The nanobody covered a surface made mainly of β-strands and adjoining loops on a VOC family protein from Actinomycetes, where charged side chains lay among aromatic ones. All structures and binding outcomes described here were computed, and none was checked by experiment.

Target sequence: MTNEFTLRGVMLPVEDLDTALHFYSDTLGWTLRFRDGDRYASLDAGVTTIALAAPVEQPVEGRPALPVKVRDVARAVAALSDAGVDILLAPVNGPDEVRAAVRDTAGNIISLYAPLEAAAVSGGLDV

Starting nanobody sequence: QVQLQESGGGLVQPGGSLRLSCAASGSTSRIYAMGWYRQVPGKERELVATITNRGGTSFADSARGRFTISRGNAKNTVYLQMNNLKPEDTAVYYCWSETDKPSGRETWGQGTQVTVSS

The two are predicted to dock like this:
């Protein structure tokens, strides 16, 4: 059975989100999809989604990454590790997602993620 | 699958206020962001306001300072408080949701008409 690896966009590291949005949204004309304070913005760049990530949101500080959605980050990392892939960040739980990071053969960063299910967490009332 | 149900649209005089509500149902445990877009006939749908699970917000320049966005206790209801409404705010307002960052599955409501007219 193959793991499903689904590319969700391109993540660009930025130091200051407002400055970056001036360039990508105001100058290049890409439309803002949503923004999380000064941490993160998602832009519609045509057929591709571009994420602008401040340092706190960067899988590897200062480096671009490809956000790749998987069903189960721990299983994906284990399979990739067994295949000899360089694991840069072991699976970690964030408030919104489980994340890990790996490096391709040329050093490009792949950010593996799966959204967290909100079941058992406080405040989850609807099912 | 997520379903979105808007309410609160209507006719209001310039300078007035409206509060839009959107309730999400179905597979709501994976909603990362919700918000509002609007569309004037013949124009593209445009962002009005969004709010993420972390409470981070964004606003169109035209909405900044006049509109606020908030979410209910259960994270699957969002509200758009629109104050000091102007005729150019007339549009169909769509609730919107997104499952992932940077992007996953978008869901749109059916839309609710807001008309600002004297």

Residues were numbered sequentially along each chain, not by an antibody scheme. Every substitution was in the binder, and each variant was built on and compared with the template, the best design up to that point.

## Variant 1

T28V + P102F was predicted to be tolerated, and the template was kept. In CDR3, Phe102 preserved the proline's contacts with target Arg8, Pro67 and Tyr113 and reached Met11 and Ala51, but lost a backbone hydrogen bond to Ser42. Val28 in CDR1 only brushed the target.

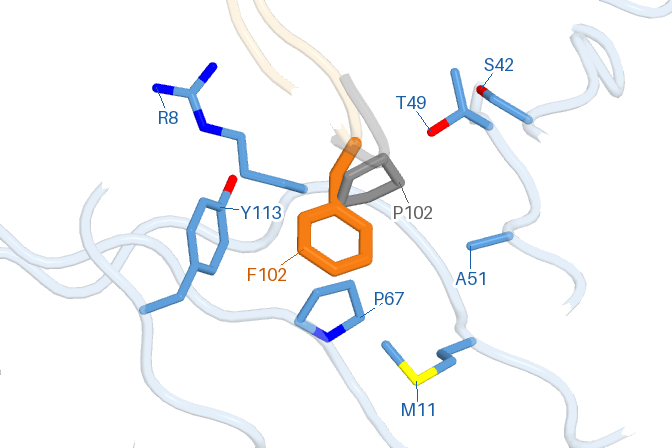
P102F is shown with the old side chain in gray, the new one in orange and target residues, including Arg8, Met11 and Tyr113, in blue. These views use one predicted model apiece and draw its polar contacts as dashes; only those that persist from model to model count as bonds in the text.

## Variant 2

N53S + E98G + P102Y came out level in the prediction and was not adopted. Ser53 in CDR2 hydrogen-bonded to target Asp96, and Tyr102 to target Glu97, while Gly98 in CDR3 gave up the salt bridge to target Arg33. These changes may have offset one another.

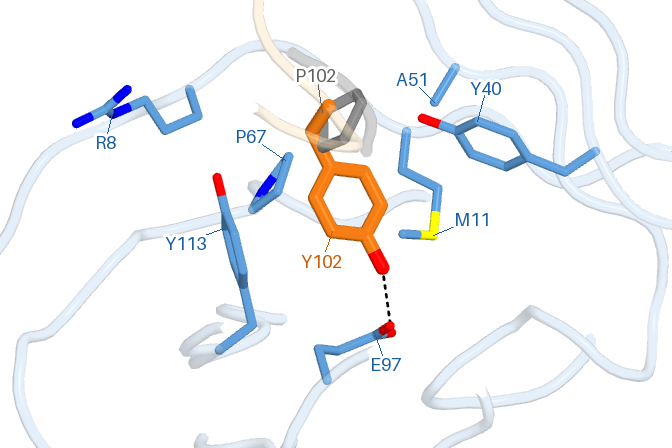
P102Y is shown with target Met11, Tyr40, Glu97 and Tyr113.

## Variant 3

R30S + N53R + K101P was predicted to be severely damaging. The complex could not be modelled reliably, so the new contacts were unknown. Proline at 101 in CDR3 removed a lysine that had lain against target Phe34 and Tyr40 and paired with Glu57, a plausible but unisolated cause.

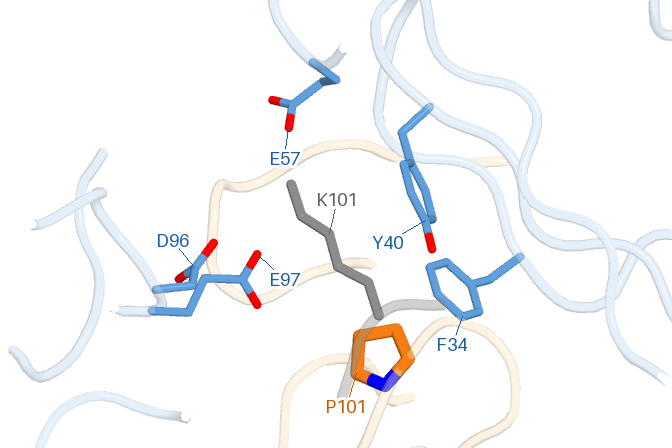
K101P is shown with target Phe34, Tyr40 and Glu57.

## Variant 4

A33V + P102H + R105D came out ahead in the prediction and became the template. Val33 in CDR1 reached target Phe34, which alanine had not steadily touched. His102 stayed against target Pro67 and Tyr113 and hydrogen-bonded to Tyr40 and Glu97, suggesting that a compact polar ring suited this partly polar site. Asp105 in CDR3 made little contact but removed a positive charge near target Arg8 and Lys69. The three contributions could not be separated.

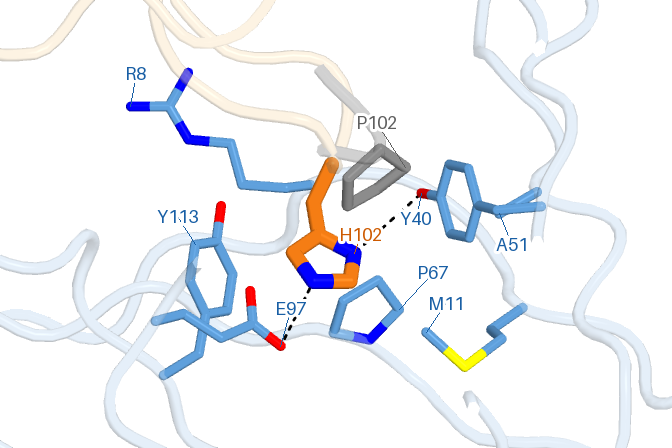
P102H is shown with target Tyr40, Pro67, Glu97 and Tyr113.

## Variant 5

T52Y + W96L was predicted to bind much worse. Tyr52 in CDR2 still touched target Asp36 but lacked the threonine's hydrogen bond to it. In CDR3, Leu96 lost the tryptophan's contact with target Phe34, probably because it was too short.

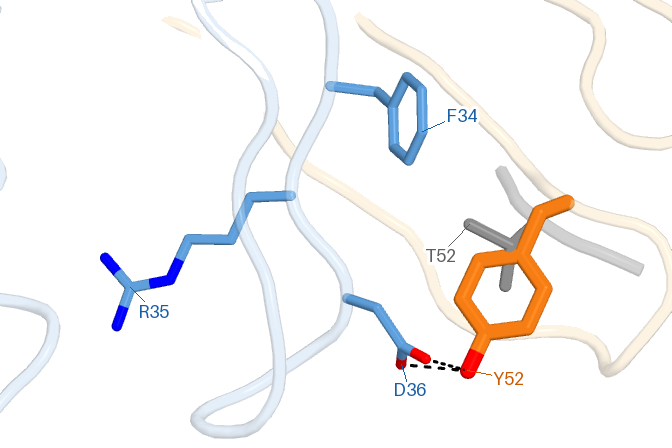
T52Y is shown with target Phe34, Arg35 and Asp36.

## Variant 6

T52H + D100F + K101N fell far behind in the prediction and gave no trustworthy binding geometry. In the template, binder Asp100 had formed a salt bridge with target Lys69, and binder Lys101 with target Glu57 and Asp96. Removing both CDR3 charges may have cost the loop its anchorage, although His52 could also have contributed.

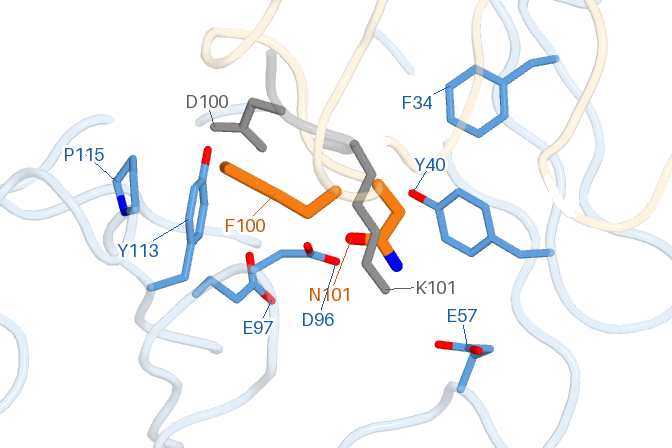
K101N and D100F are shown with target Tyr40, Glu57, Asp96 and Tyr113.

## Variant 7

R54N was expected to leave affinity about the same, and the template stood. In CDR2, Arg54 had formed salt bridges with target Asp36 and Asp96 but sat close to the like-charged Arg39. Asparagine hydrogen-bonded to Asp36 without that repulsion, apparently an even exchange.

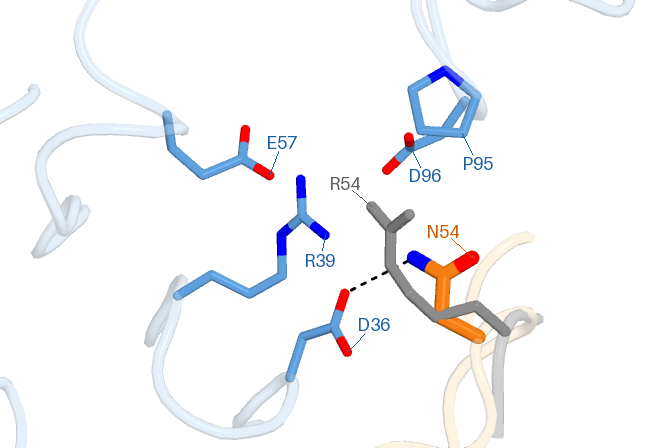
R54N is shown with target Asp36, Arg39 and Asp96.

## Variant 8

T52I + G56Y was superior by the score, and both substitutions were carried forward. Ile52 traded the hydrogen bond to target Asp36 for contact with both Asp36 and Phe34. Tyr56, also in CDR2, covered target Asp36 and Gly37, which glycine had only grazed. Binder Thr50 meanwhile gained a hydrogen bond to the backbone of target Arg33. Fuller coverage of this stretch probably explained the gain.

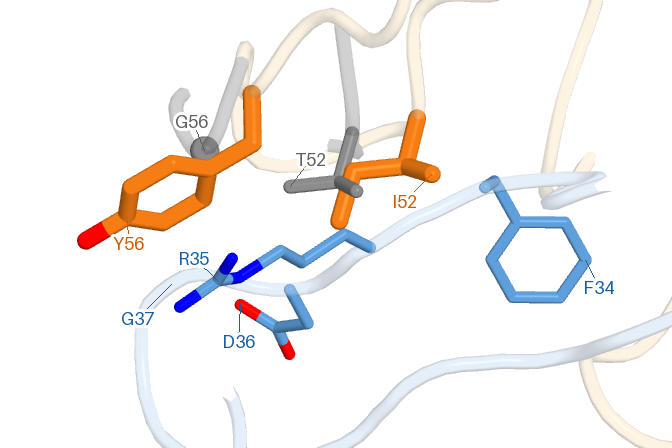
T52I and G56Y are shown with target Phe34, Arg35, Asp36 and Gly37.

## Variant 9

Y32F + R54A was expected to reduce affinity. Phe32 in CDR1 kept the tyrosine's contacts with target Phe34 and Asp96, but Ala54 lost the salt bridge to target Asp36, and the binder settled differently. Unlike asparagine, alanine could offer no side-chain hydrogen bond in exchange, which may have mattered.

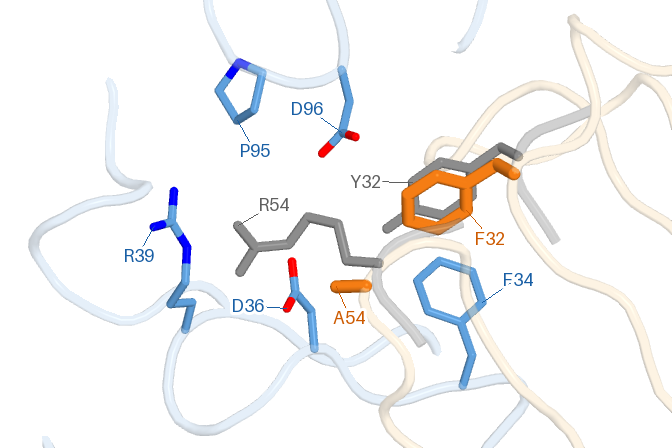
Y32F and R54A are shown with target Phe34, Asp36 and Asp96.

## Variant 10

R54S + K101H was markedly inferior by the score. Ser54 scarcely reached target Asp36. His101 stayed against target Phe34 and Tyr40 and hydrogen-bonded to Glu97, but lost the salt bridges to Glu57 and Asp96. A largely neutral ring seemed a poor replacement for lysine among these acids.

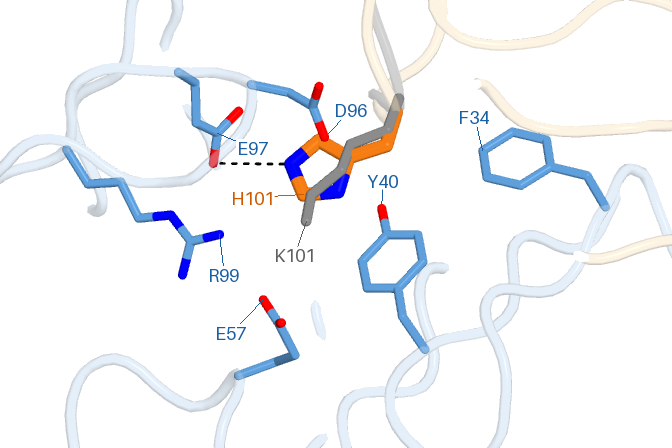
K101H is shown with target Tyr40, Glu57, Asp96 and Glu97.

## Variant 11

N53R was predicted to be advantageous and gave the new template. Asparagine had made only glancing contacts, whereas the longer arginine hydrogen-bonded to the backbone of target Leu116 and rested against Ala118. This lone substitution suggested that the loss in variant 3 had come from R30S or K101P, although the template then had differed.

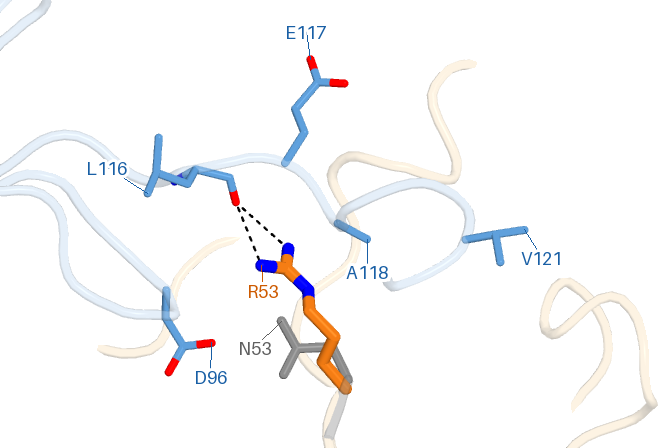
N53R is shown with target Leu116, Glu117 and Ala118.

## Variant 12

S29H + T50E was expected to reduce affinity sharply. In CDR1, Ser29 had hydrogen-bonded to target Glu117 and, backbone to backbone, to Ala118, whereas His29 touched Ala120 instead. Glu50 in CDR2 moved its hydrogen bond from the backbone of target Arg33 to that of Arg35, and binder Leu47 and Ile52 lost contacts nearby. Either larger side chain may have disturbed a close fit.

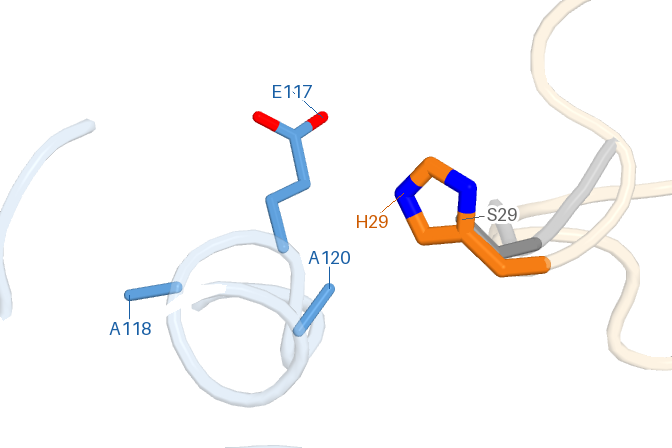
S29H is shown with target Glu117, Ala118 and Ala120.

## Variant 13

S29T made no real difference in the prediction, so serine was retained. Threonine reproduced the hydrogen bonds to target Glu117 and Ala118, consistent with a site that accepted either small hydroxyl-bearing residue.

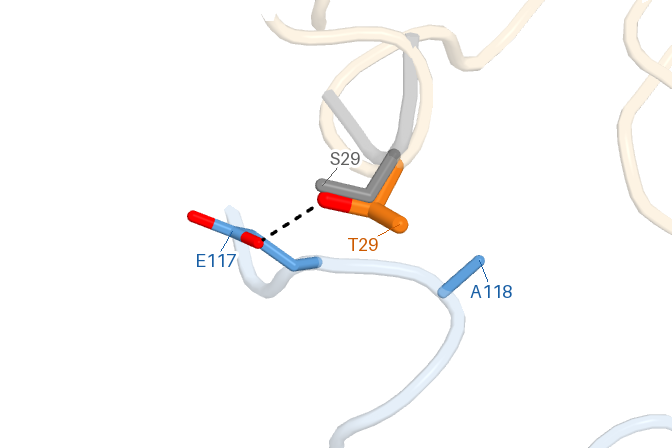
S29T is shown with target Glu117 and Ala118.

## Variant 14

Y32L + R53Y + D105E came out behind in the prediction. Leu32 lost contact with target Phe34, and Tyr53 hydrogen-bonded to target Asp96 in place of the Leu116 backbone. Glu105 gained salt bridges to target Arg8 and Lys69, but these apparently did not compensate, and the binder moved on the surface.

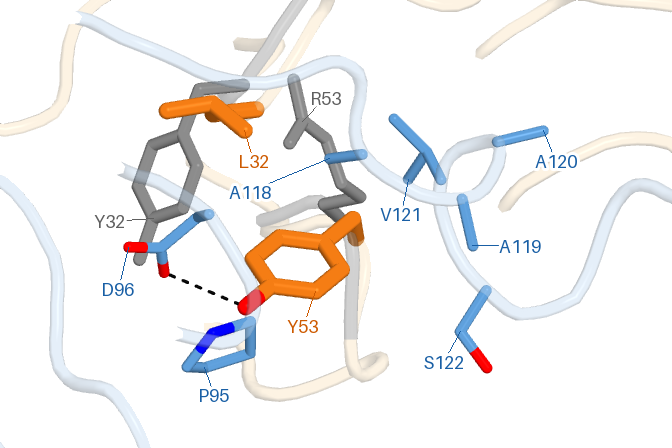
R53Y and Y32L are shown with target Pro95, Asp96 and Ala118.

## Variant 15

K101V was predicted to bind worse. Valine still touched target Phe34 and Tyr40, but the salt bridges to Glu57 and Asp96 disappeared, as did a backbone hydrogen bond to Tyr40. This isolated change suggested that nonpolar contact was insufficient here, in keeping with the losses whenever binder Lys101 had been replaced.

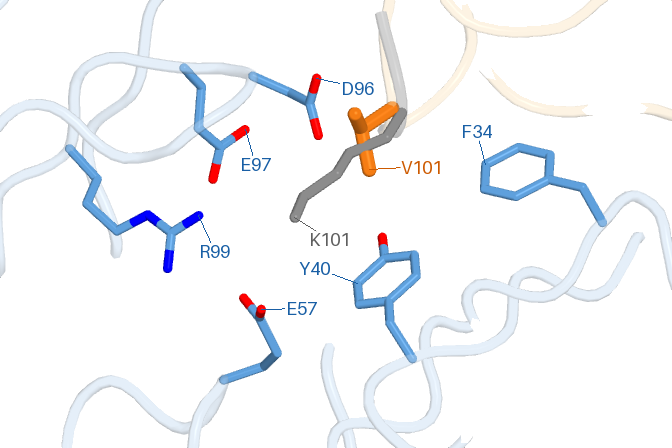
K101V is shown with target Phe34, Tyr40, Glu57 and Asp96.

## Variant 16

Y32S + D100F + S103Q was predicted to be highly damaging. Ser32 no longer reached target Phe34 or Asp96. Phe100 lay against target Lys69 and Tyr113 but could not reproduce the aspartate's salt bridge and hydrogen bond to them. Gln103 in CDR3 lost the backbone hydrogen bond to target Arg8. The binder also shifted, and no single cause stood out.

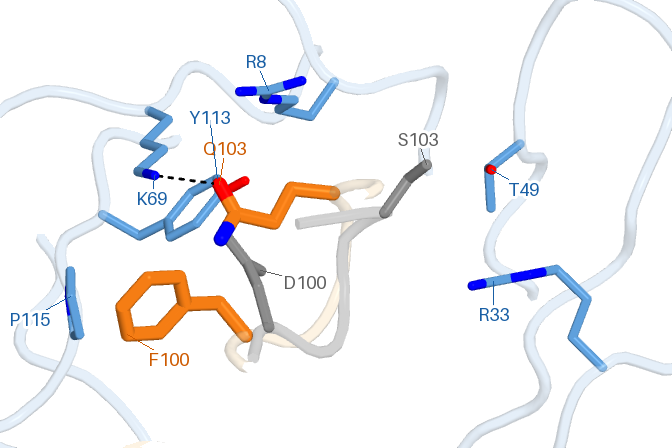
D100F and S103Q are shown with target Arg8, Thr49, Lys69 and Tyr113.

## Variant 17

R30K + T50I + Y56L was far inferior by the score. Lys30 in CDR1 preserved contact with target Glu117, while Leu56 lost target Gly37. Ile50 touched target Phe34 but had no hydroxyl for the Arg33 backbone. Binder Leu47 and Ile52 lost the same contacts as with T50E, hinting that threonine helped to seat this region.

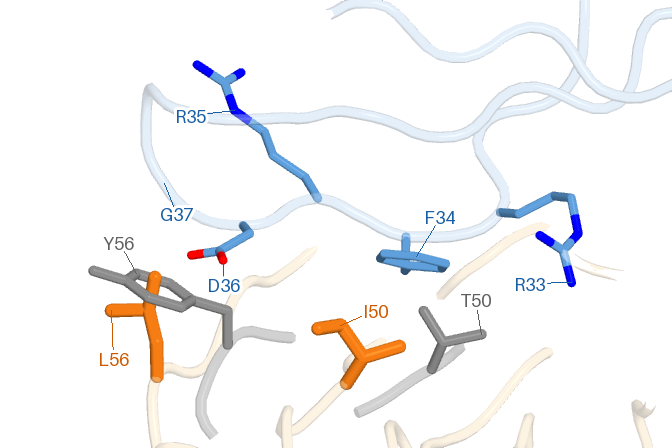
Y56L and T50I are shown with target Arg33, Phe34, Asp36 and Gly37.

## What the predictions favored

The best design overall was variant 11, which carried A33V + T52I + N53R + G56Y + P102H + R105D and was predicted to bind far better than the starting nanobody.

Final sequence: QVQLQESGGGLVQPGGSLRLSCAASGSTSRIYVMGWYRQVPGKERELVATIIRRGYTSFADSARGRFTISRGNAKNTVYLQMNNLKPEDTAVYYCWSETDKHSGDETWGQGTQVTVSS

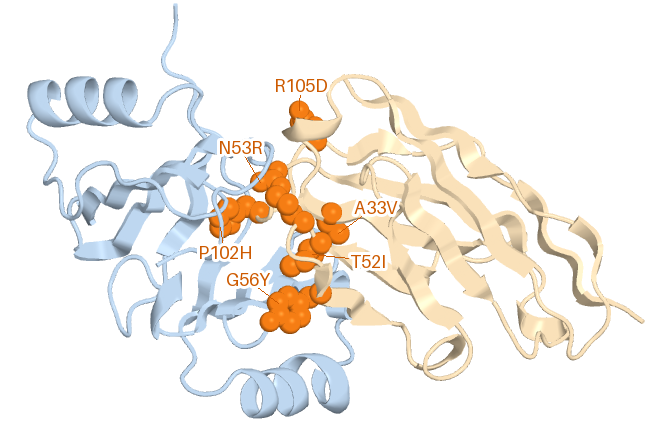
The final complex is shown with the target in pale blue, the binder in pale orange and the side chains that differ from the start as orange spheres.

The predictions favored aromatic and branched nonpolar side chains over target Phe34 to Gly37, supplied by binder Tyr32, Val33, Ile52 and Tyr56, with Thr50 bonding to the adjacent target backbone. In CDR3 they favored complementary charges, with binder Lys101 facing target Glu57 and Asp96 and binder Asp100 facing target Lys69, alongside a polar ring at 102. The target's Leu116 to Ala118 loop was best met by arginine at binder position 53 and serine or threonine at 29, and target Asp36 by arginine or asparagine at 54.

The changes to avoid were removing the charge at binder position 100 or 101, replacing Thr50, shrinking Tyr32, Arg54 or Trp96 to small or aliphatic residues, and putting a ring at 29 or 52. Only the preferences at 53 and 101 and the tolerances at 29 and 54 rested on single substitutions, and the rest were inferred from combinations.